Interviewer: What is the target, and where does the binder sit?

Designer: It is a NifU-like domain protein from Pseudonocardiaceae, possibly just one domain of it. A nanobody sits against a largely hydrophobic patch of helices and a neighbouring loop. Every structure and outcome here is computed, with no assay behind it.

Interviewer: The target sequence is: MTIDHTALEGLRAGLEADDYSMEVTEAGDRLEIRISAGPDACADCLVPKDMMRSVLHSALGVPEEQIDINYPDETLEPGGR

The starting nanobody is: EVQLAESGGGLVEPGGSLRLSCAASGRIASIDVMGWGRQAPGKQRELVATIDSGGSTGYVDSVKGRFTISRDNAKNTVYLQMNSLKPEDTAVYYCNAPAWDEDGNFLNSWGQGTQVTVSS

Computed backbone of the complex, before any changes:
């Protein structure tokens, strides 16, 4: 798939300013996003996952159902995406 | 920088209504989605309602049918109409507006919060 890397890098920079890192993986028609917290990350600074999915859809043009997002500590919150 | 200004909280009896507002200002190029979260004493903040720039909404099940989110894109303002309020809705309500500034930077912002108390 073709995605807007300028928008993606803007998002990455914003997350890194709050000590979060973002890994992006394209798997067929799906986009996989993994957000990792650094040692100084502010938990309240992270965009809620459902809102982040909307941001990615709008910025990259990828349908929301084709976006998989993994947030830090998700293993502690069963049922979340 | 992006600033969020919330208003509309207060004390209300069960079954009552309140309308929250939150205006985003600053060097904003776009806001793809706006939302309301709430935090009750001793609990984690939870997302309550979202609305994207096209008007598509999402709600947590506990407020469906009672709360309505809306936005005015020209004013970068989001509203939450809260009807049929219950004591369980008591919380500090925060607006969230992740935004792209005029330089292409992505900025996440939460407001300072507005207290909603539902009590007889």
């Amino acid at each position: 798939m073709t995605i807007d890397h300028t928008a993606l890098e803007g998002l990455r920079a914003g997350l890194e300013a709050d000590d979060y890192s973002m890994e992006v993986t394209e798997a067929g028609d799906r986009l996989e996003i993994r957000i990792s917290a650094g040692p100084d990350a502010c938990a309240d600074c992270l965009v809620p996952k459902d809102m982040m999915r909307s941001v990615l859809h709008s910025a990259l043009g990828v349908p929301e159902e084709q976006i998989d997002i993994n947030y830090p500590d998700e293993t502690l919150e069963p049922g979340g995406r | 920088e992006v600033q969020l200004a919330e208003s509309g909280g207060g004390l209300v009896e069960p079954g009552g209504s309140l309308r929250l507002s939150c205006a985003a200002s600053g060097r904003i190029a776009s806001i793809d989605v706006m939302g309301w979260g709430r935090q009750a004493p001793g609990k984690q903040r939870e997302l309550v309602a979202t609305i994207d720039s096209g008007g598509s909404t999402g709600y947590v099940d506990s407020v469906k049918g009672r709360f309505t989110i809306s936005r005015d894109n020209a004013k970068n303002t989001v509203y939450l109409q809260m009807n049929s309020l219950k004591p369980e809705d008591t919380a500090v309500y925060y607006c969230n507006a992740p935004a792209w500034d005029e330089d292409g930077n992505f900025l996440n912002s939460w407001g300072q919060g507005t207290q909603v108390t539902v009590s007889s």

Numbering runs sequentially along each chain, with no antibody scheme, and all mutations are in the nanobody. Is binding impaired by valine 33 to serine with asparagine 108 to isoleucine?

Designer: Yes, severely, in the prediction. CDR1's Val33 lies against the target's Met51 and Ser54, while CDR3's Asn108 hydrogen-bonds to the backbone of target Cys45. Serine is less hydrophobic and isoleucine cannot make that bond, so either could matter. No reliable pose emerges, and the start remains the working design.

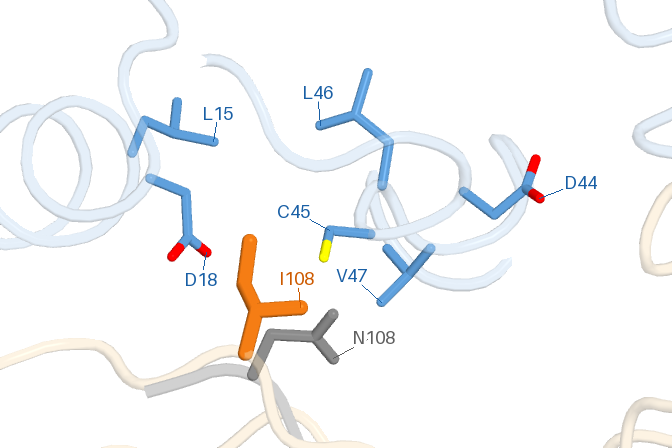
Asparagine 108 to isoleucine near target Asp44, Cys45 and Val47, with the old side chain gray, the new one orange and the target blue. In every panel, a dashed line is a polar contact in that particular model; the text goes by what most predictions agree on, which may be fewer bonds.

Interviewer: How does a variant with glycine 35 to tyrosine, asparagine 96 to phenylalanine, tryptophan 100 to leucine and asparagine 108 to proline stack up?

Designer: Far behind in predicted binding, with no dependable pose. It puts rings at two positions beside the target's Met51, shrinks the side chain covering target Ala7, Gly10 and Leu11, and removes Asn108's hydrogen-bonding group. The effects can't be separated.

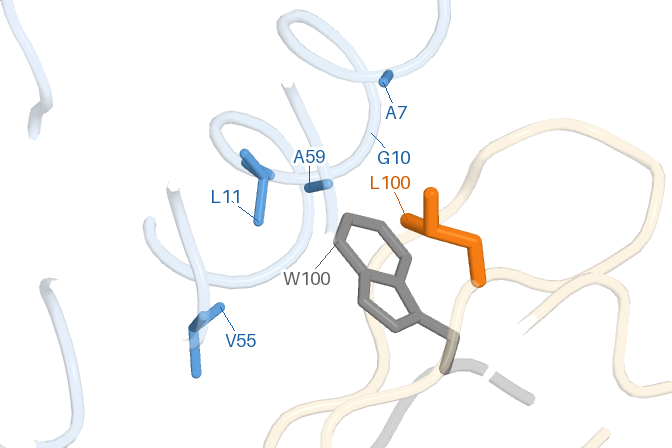
Tryptophan 100 to leucine near target Ala7, Gly10 and Leu11.

Interviewer: How would you describe the impact of isoleucine 51 to valine?

Designer: Negligible, the prediction suggests. Neither side chain at this CDR2 position keeps contact with the target, which probably explains the indifference. Ile51 stays.

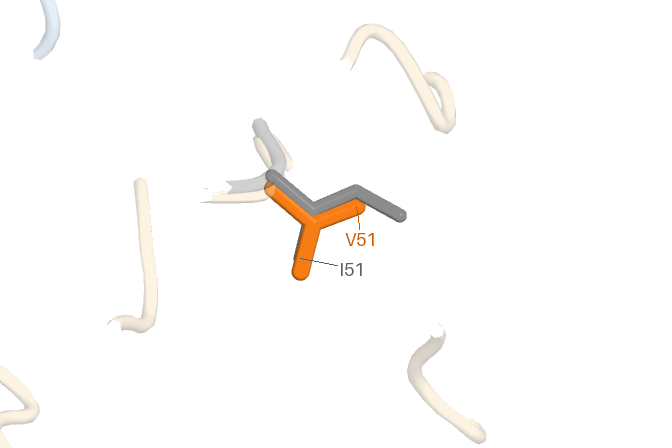
Isoleucine 51 to valine, with no target residue close enough to draw.

Interviewer: If tryptophan 100 to valine were the only difference, would binding remain the same?

Designer: No, it is predicted to fall sharply, leaving no convincing pose. CDR3's Trp100 covers the target's Ala7, Gly10 and Leu11. Alanine and glycine leave a shallow helix surface that suits a broad ring, and valine is probably too small to span it.

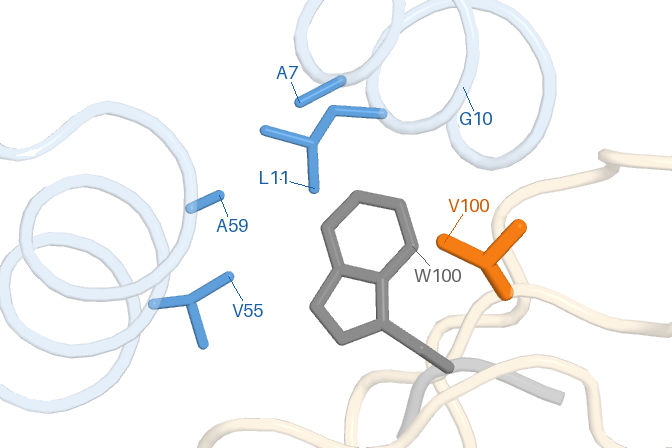
Tryptophan 100 to valine near target Ala7, Gly10 and Leu11.

Interviewer: Does combining valine 33 to phenylalanine, glycine 35 to proline, phenylalanine 106 to tryptophan and asparagine 108 to serine sacrifice binding strength?

Designer: Yes, much of the predicted strength, and the pose becomes uncertain. Phe106 in CDR3 already nestles against the target's Leu11, Val47 and Val55. Larger rings at 33 and 106 may crowd the interface, proline may distort the strand at 35, and serine may fall short of target Cys45.

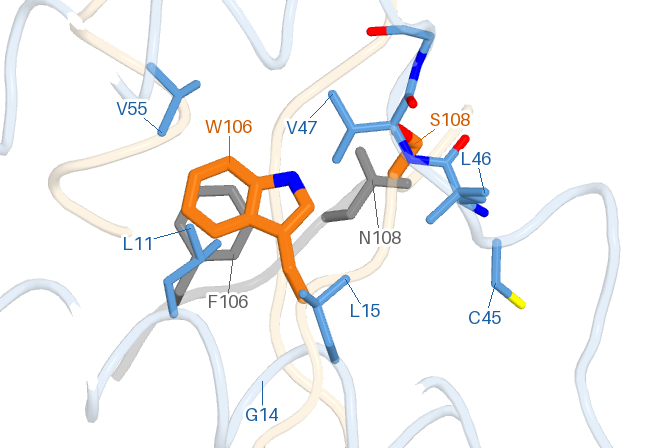
Phenylalanine 106 to tryptophan and asparagine 108 to serine, laid onto the earlier pose near target Leu11, Cys45, Val47 and Val55.

Interviewer: Does the tryptophan 100 to aspartate variant hold the target more tightly?

Designer: Seemingly not; its modelled grip loosens greatly, with no trustworthy pose. Aspartate offers a small, charged group to the nonpolar patch around target Leu11. Since valine also fares badly, losing the ring is the likely common cause.

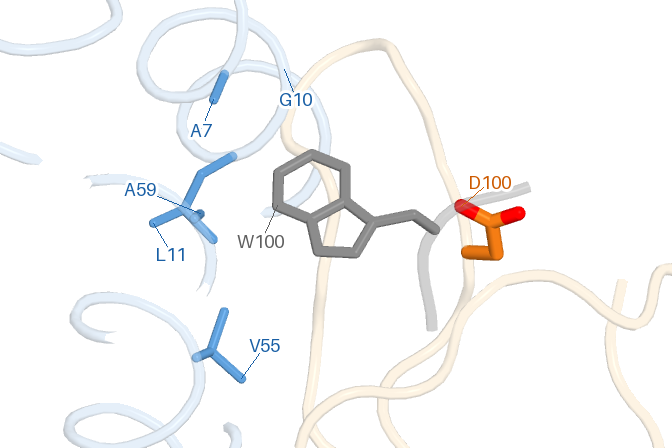
Tryptophan 100 to aspartate, laid onto the earlier pose near target Ala7, Gly10 and Leu11.

Interviewer: Is binding impaired by alanine 29 to serine, valine 33 to isoleucine, proline 98 to leucine and asparagine 108 to glutamine?

Designer: Not at all; it is predicted to improve, and this becomes the working design. The pose shifts. Ile33 reaches the target's Val47, Met51 and Val55, the trio that CDR3's Pro98 used to touch, while Leu98 keeps only Val47. Gln108 merely grazes target Asp18 and Cys45, and position 29 still makes no lasting contact.

The nanobody's Asp32 loses its hydrogen bond to target Ser58. However, framework Arg45 and Leu47 now rest on target Cys45, and Leu47 trades its contact with target Pro48 for a backbone hydrogen bond with target Asp44. That closer fit to the loop may explain the gain, though no single mutation can take credit.

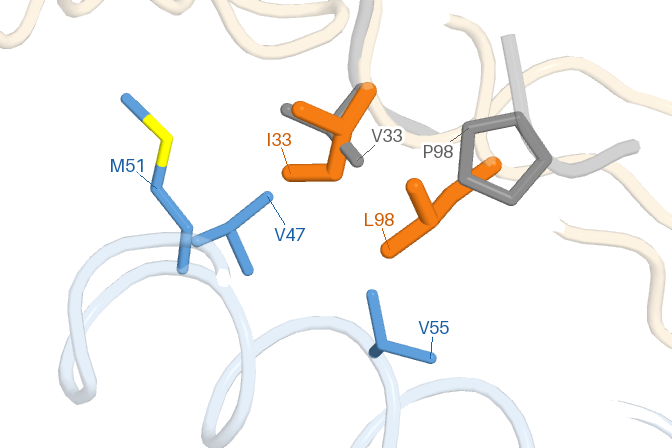
Valine 33 to isoleucine and proline 98 to leucine near target Val47, Met51 and Val55, with the old binder laid onto the new pose.

Interviewer: How do aspartate 32 to asparagine, aspartate 52 to asparagine, glycine 58 to aspartate and phenylalanine 106 to glycine compare with that working design?

Designer: Far behind it in the prediction, without a settled pose. Asp32 touches the target's Val55, and CDR2 positions 52 and 58 only brush its Met51. Stripping Phe106's ring from target Leu11 and Val55 is a plausible cause, but it isn't isolated.

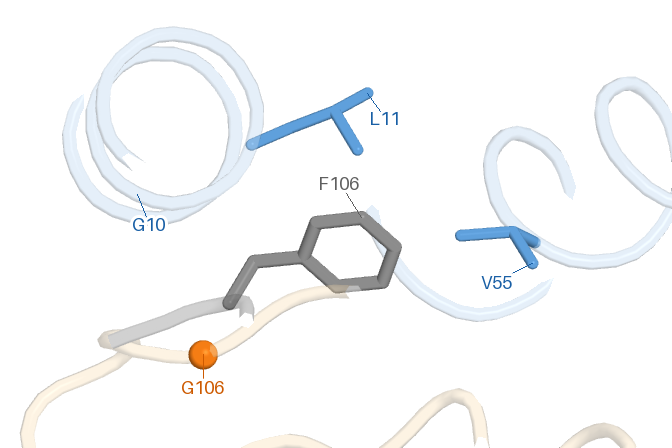
Phenylalanine 106 to glycine near target Gly10, Leu11 and Val55.

Interviewer: What is the impact of isoleucine 33 to valine?

Designer: Positive for predicted binding, so it is carried forward. The restored valine touches only the target's Met51, giving up Val47 and Val55, while the nanobody's Asp52 settles onto Met51. Perhaps the smaller side chain lets CDR2 approach more closely.

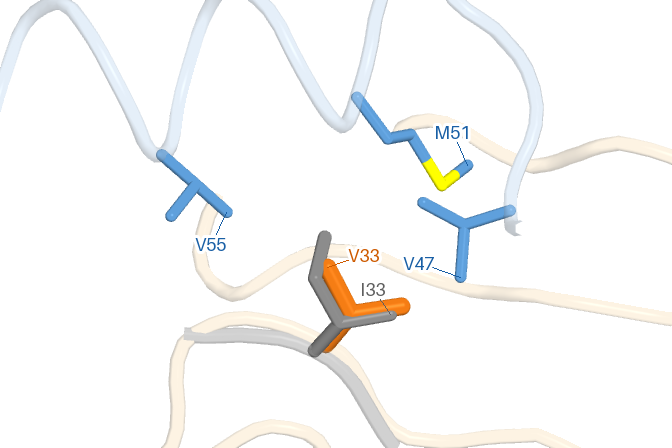
Isoleucine 33 to valine near target Val47, Met51 and Val55.

Interviewer: If aspartate 32 to glutamate, isoleucine 51 to threonine, serine 56 to glycine and glycine 58 to arginine were the only differences, would binding remain the same?

Designer: No, it is expected to decrease. Arg58 gains contact with the target's Pro48 and Met51 and a salt bridge with its Asp50, while the other three keep their contacts. Those contacts don't explain the decline, but a new salt bridge clearly guarantees nothing.

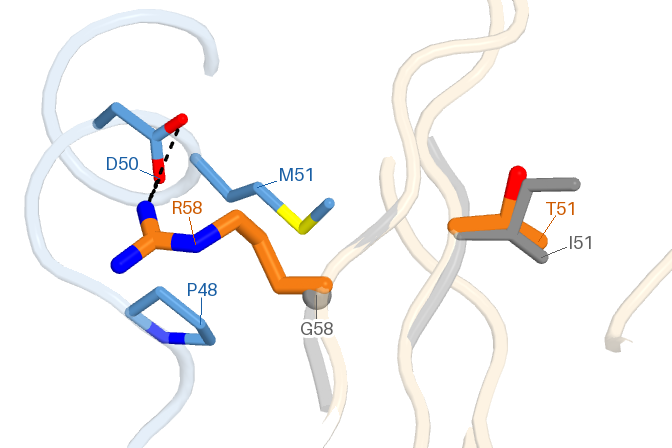
Glycine 58 to arginine and isoleucine 51 to threonine near target Pro48, Asp50 and Met51.

Interviewer: Does aspartate 32 to leucine with threonine 50 to lysine sacrifice strength?

Designer: Yes, heavily in the model, and no reliable pose remains. CDR2's Thr50 fits against the target's Pro48 and Met51, where a long, charged lysine may be hard to accommodate. Leucine at 32, beside target Val55, could also contribute.

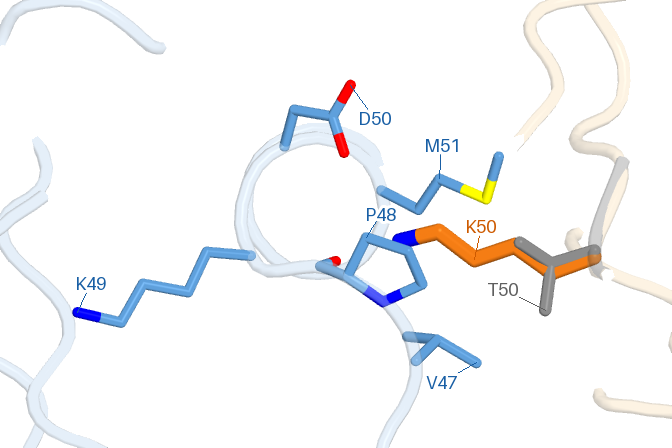
Threonine 50 to lysine, laid onto the earlier pose near target Pro48, Asp50 and Met51.

Interviewer: Do threonine 50 to arginine, isoleucine 51 to threonine, leucine 98 to tyrosine and phenylalanine 106 to isoleucine tighten the hold?

Designer: Seemingly not; the predicted hold is much looser. Positions 50 and 51 keep their partners, Tyr98 spreads from target Val47 to Leu11, Met52 and Val55, and Ile106 adds backbone hydrogen bonds with target Ala7 and Leu11. But the pose shifts, Asp32 leaves target Val55, and Trp100 leaves target Gly10 and Leu11 for Ser58. Displacing that ring may outweigh the additions.

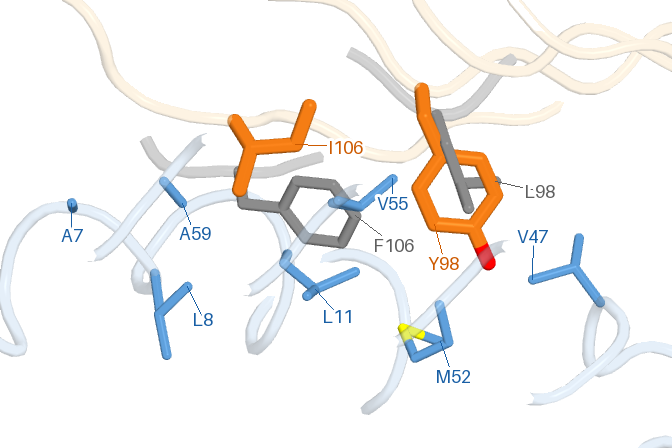
Phenylalanine 106 to isoleucine and leucine 98 to tyrosine near target Leu11, Val47 and Val55, with the old binder laid onto the new pose.

Interviewer: Is binding impaired by aspartate 32 to serine and aspartate 52 to serine?

Designer: Yes, predicted binding drops steeply and the pose is unresolved. The aspartates rest on the target's Val55 and Met51 respectively. Serines may be too short to do so, though either mutation could be responsible.

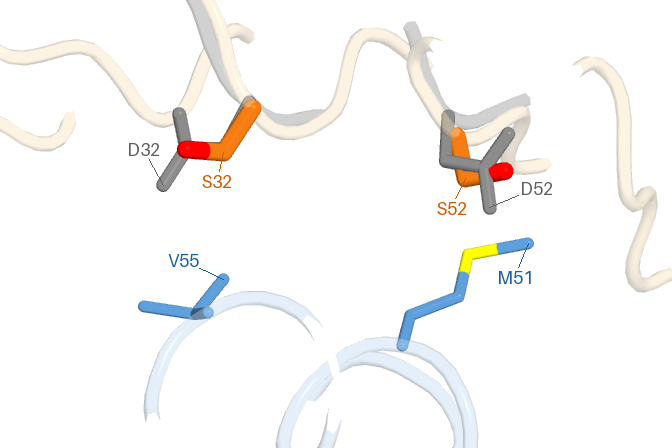
Aspartate 52 to serine and aspartate 32 to serine near target Met51 and Val55.

Interviewer: How does aspartate 32 to asparagine stack up by itself?

Designer: Roughly level in predicted binding. The similarly shaped asparagine still meets target Val55, although Trp100 slips off target Gly10. The charge here seems dispensable, but the working design keeps Asp32.

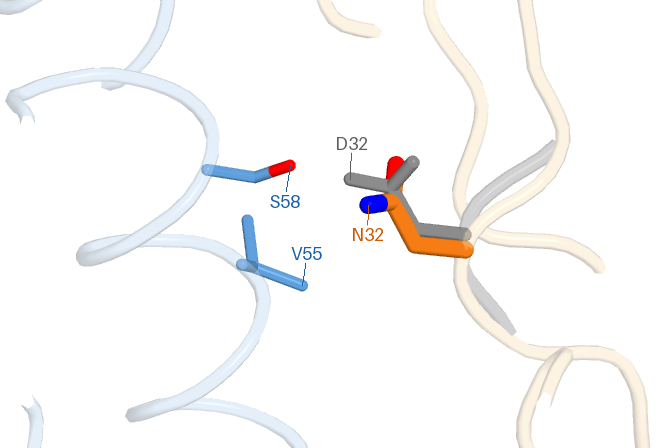
Aspartate 32 to asparagine near target Val55 and Ser58.

Interviewer: How would you describe the impact of glycine 58 to serine with glutamine 108 to asparagine?

Designer: Positive, by the prediction, and both enter the working design. The nanobody's Ser58 sits against target Pro48, where glycine only skimmed Met51. Asn108 returns, now hydrogen-bonding to target Asp18, which glutamine hardly reached. The nanobody's Asp52 also gains a hydrogen bond to target Ser54. Short polar side chains appear to suit these edges, though the pair shares the credit.

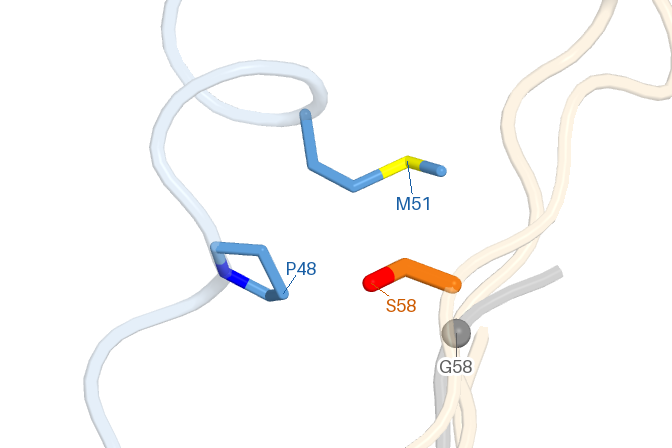
Glycine 58 to serine near target Pro48 and Met51.

Interviewer: Would binding remain the same with aspartate 52 to methionine, serine 56 to isoleucine, serine 58 to isoleucine and tryptophan 100 to threonine?

Designer: No, it is computed to decrease greatly, in a different pose. The nanobody's Met52 meets target Val47 and Met52, with no bond to Ser54. Ile56 lands on target Gly14, Leu15 and Asp18, Ile58 on target Leu11, and Thr100 barely reaches target Met51. A greasier CDR2 without the tryptophan anchor may favor this poorer arrangement.

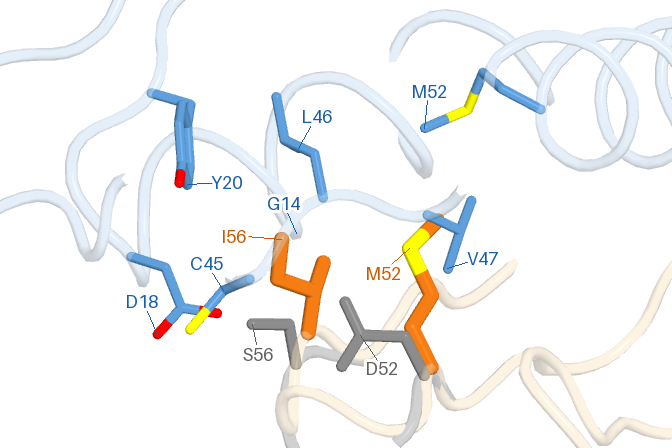
Aspartate 52 to methionine and serine 56 to isoleucine near target Gly14, Asp18, Val47 and Met52, with the old binder laid onto the new pose.

Interviewer: Does asparagine 96 to proline sacrifice strength?

Designer: Yes, the predicted loss is large, with no credible pose. Asn96 hardly touches target Val47, so contacts explain little. Proline restricts the backbone and lacks an amide hydrogen, which may disturb the base of CDR3.

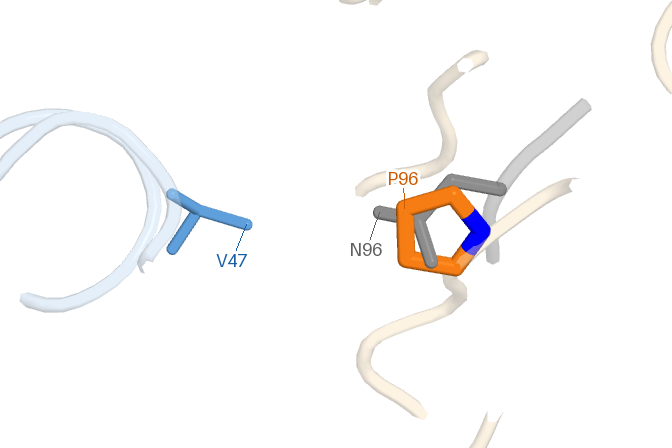
Asparagine 96 to proline near target Val47.

Interviewer: Do valine 33 to tyrosine, aspartate 52 to serine, serine 58 to histidine and leucine 98 to tryptophan give a tighter grip?

Designer: Seemingly not; the modelled grip is far weaker and the placement uncertain. Three rings replace smaller side chains lying against the target's Met51, Pro48 and Val47, so crowding is plausible. Serine at 52 may also miss the bond to target Ser54.

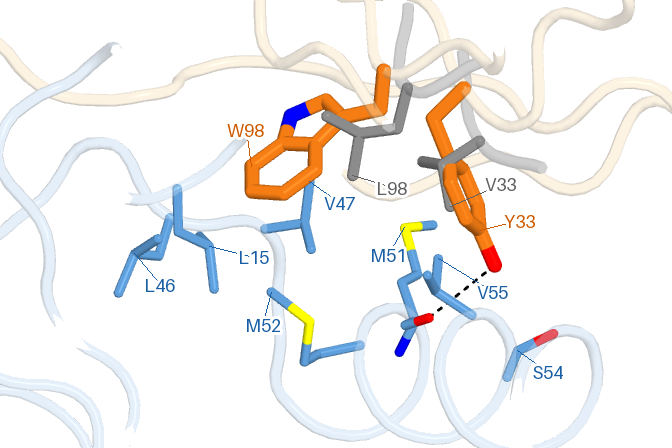
Leucine 98 to tryptophan and valine 33 to tyrosine near target Val47, Met51 and Val55.

Interviewer: Is binding impaired by aspartate 32 to glutamate, serine 58 to arginine, asparagine 96 to tyrosine and leucine 98 to serine?

Designer: Yes, greatly in the prediction, and no firm pose appears. Serine at 98 removes hydrophobic cover from target Val47, while the other three add bulk near target Val55, Pro48 and Val47. Any could contribute.

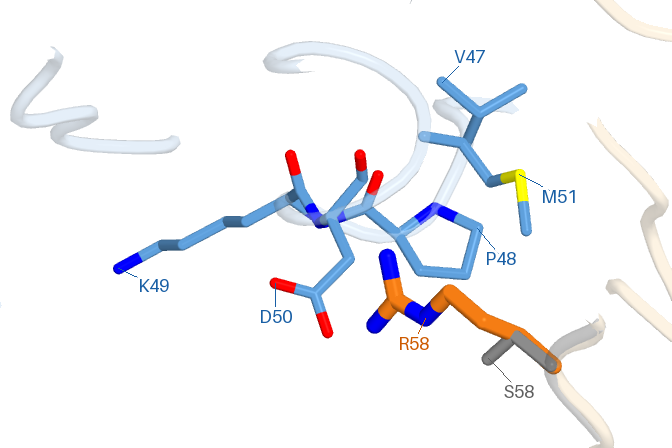
Serine 58 to arginine, laid onto the earlier pose near target Pro48, Asp50 and Met51.

Interviewer: Which design comes out best overall?

Designer: The working design from round 15, predicted to bind far better than the start, with a confidently modelled interface. Its net mutations are alanine 29 to serine, glycine 58 to serine and proline 98 to leucine.

Its sequence is: EVQLAESGGGLVEPGGSLRLSCAASGRISSIDVMGWGRQAPGKQRELVATIDSGGSTSYVDSVKGRFTISRDNAKNTVYLQMNSLKPEDTAVYYCNALAWDEDGNFLNSWGQGTQVTVSS

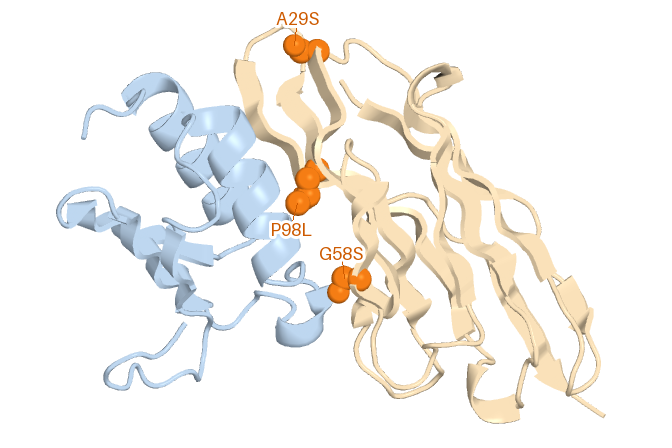
The final complex, with the target pale blue, the binder pale orange and side chains that differ from the start as orange spheres.

Interviewer: What does this target want from a binder?

Designer: The predictions favor a hydrophobic centre with short polar side chains around it. The clearest preference is for Trp100's broad ring over the target's Ala7, Gly10 and Leu11. Alongside it, the best design has aromatic Phe106 on target Leu11 and Val55, aliphatic Leu98 on target Val47, and compact Val33 and Thr50 on target Met51. Framework Arg45, Leu47 and Trp110 hold the target's loop around Cys45.

At the edges, the favored pairings are Asp52 with target Ser54, Asn108 with target Asp18, Ser58 with target Pro48, and aspartate or asparagine at 32 with target Val55. The predictions argue against small residues at 100, proline at 96 and, in the final pose, isoleucine at 33. Rings at 33 or 98 and long positive side chains at 50 or 58 also look unfavorable, though that evidence comes only from combined mutations.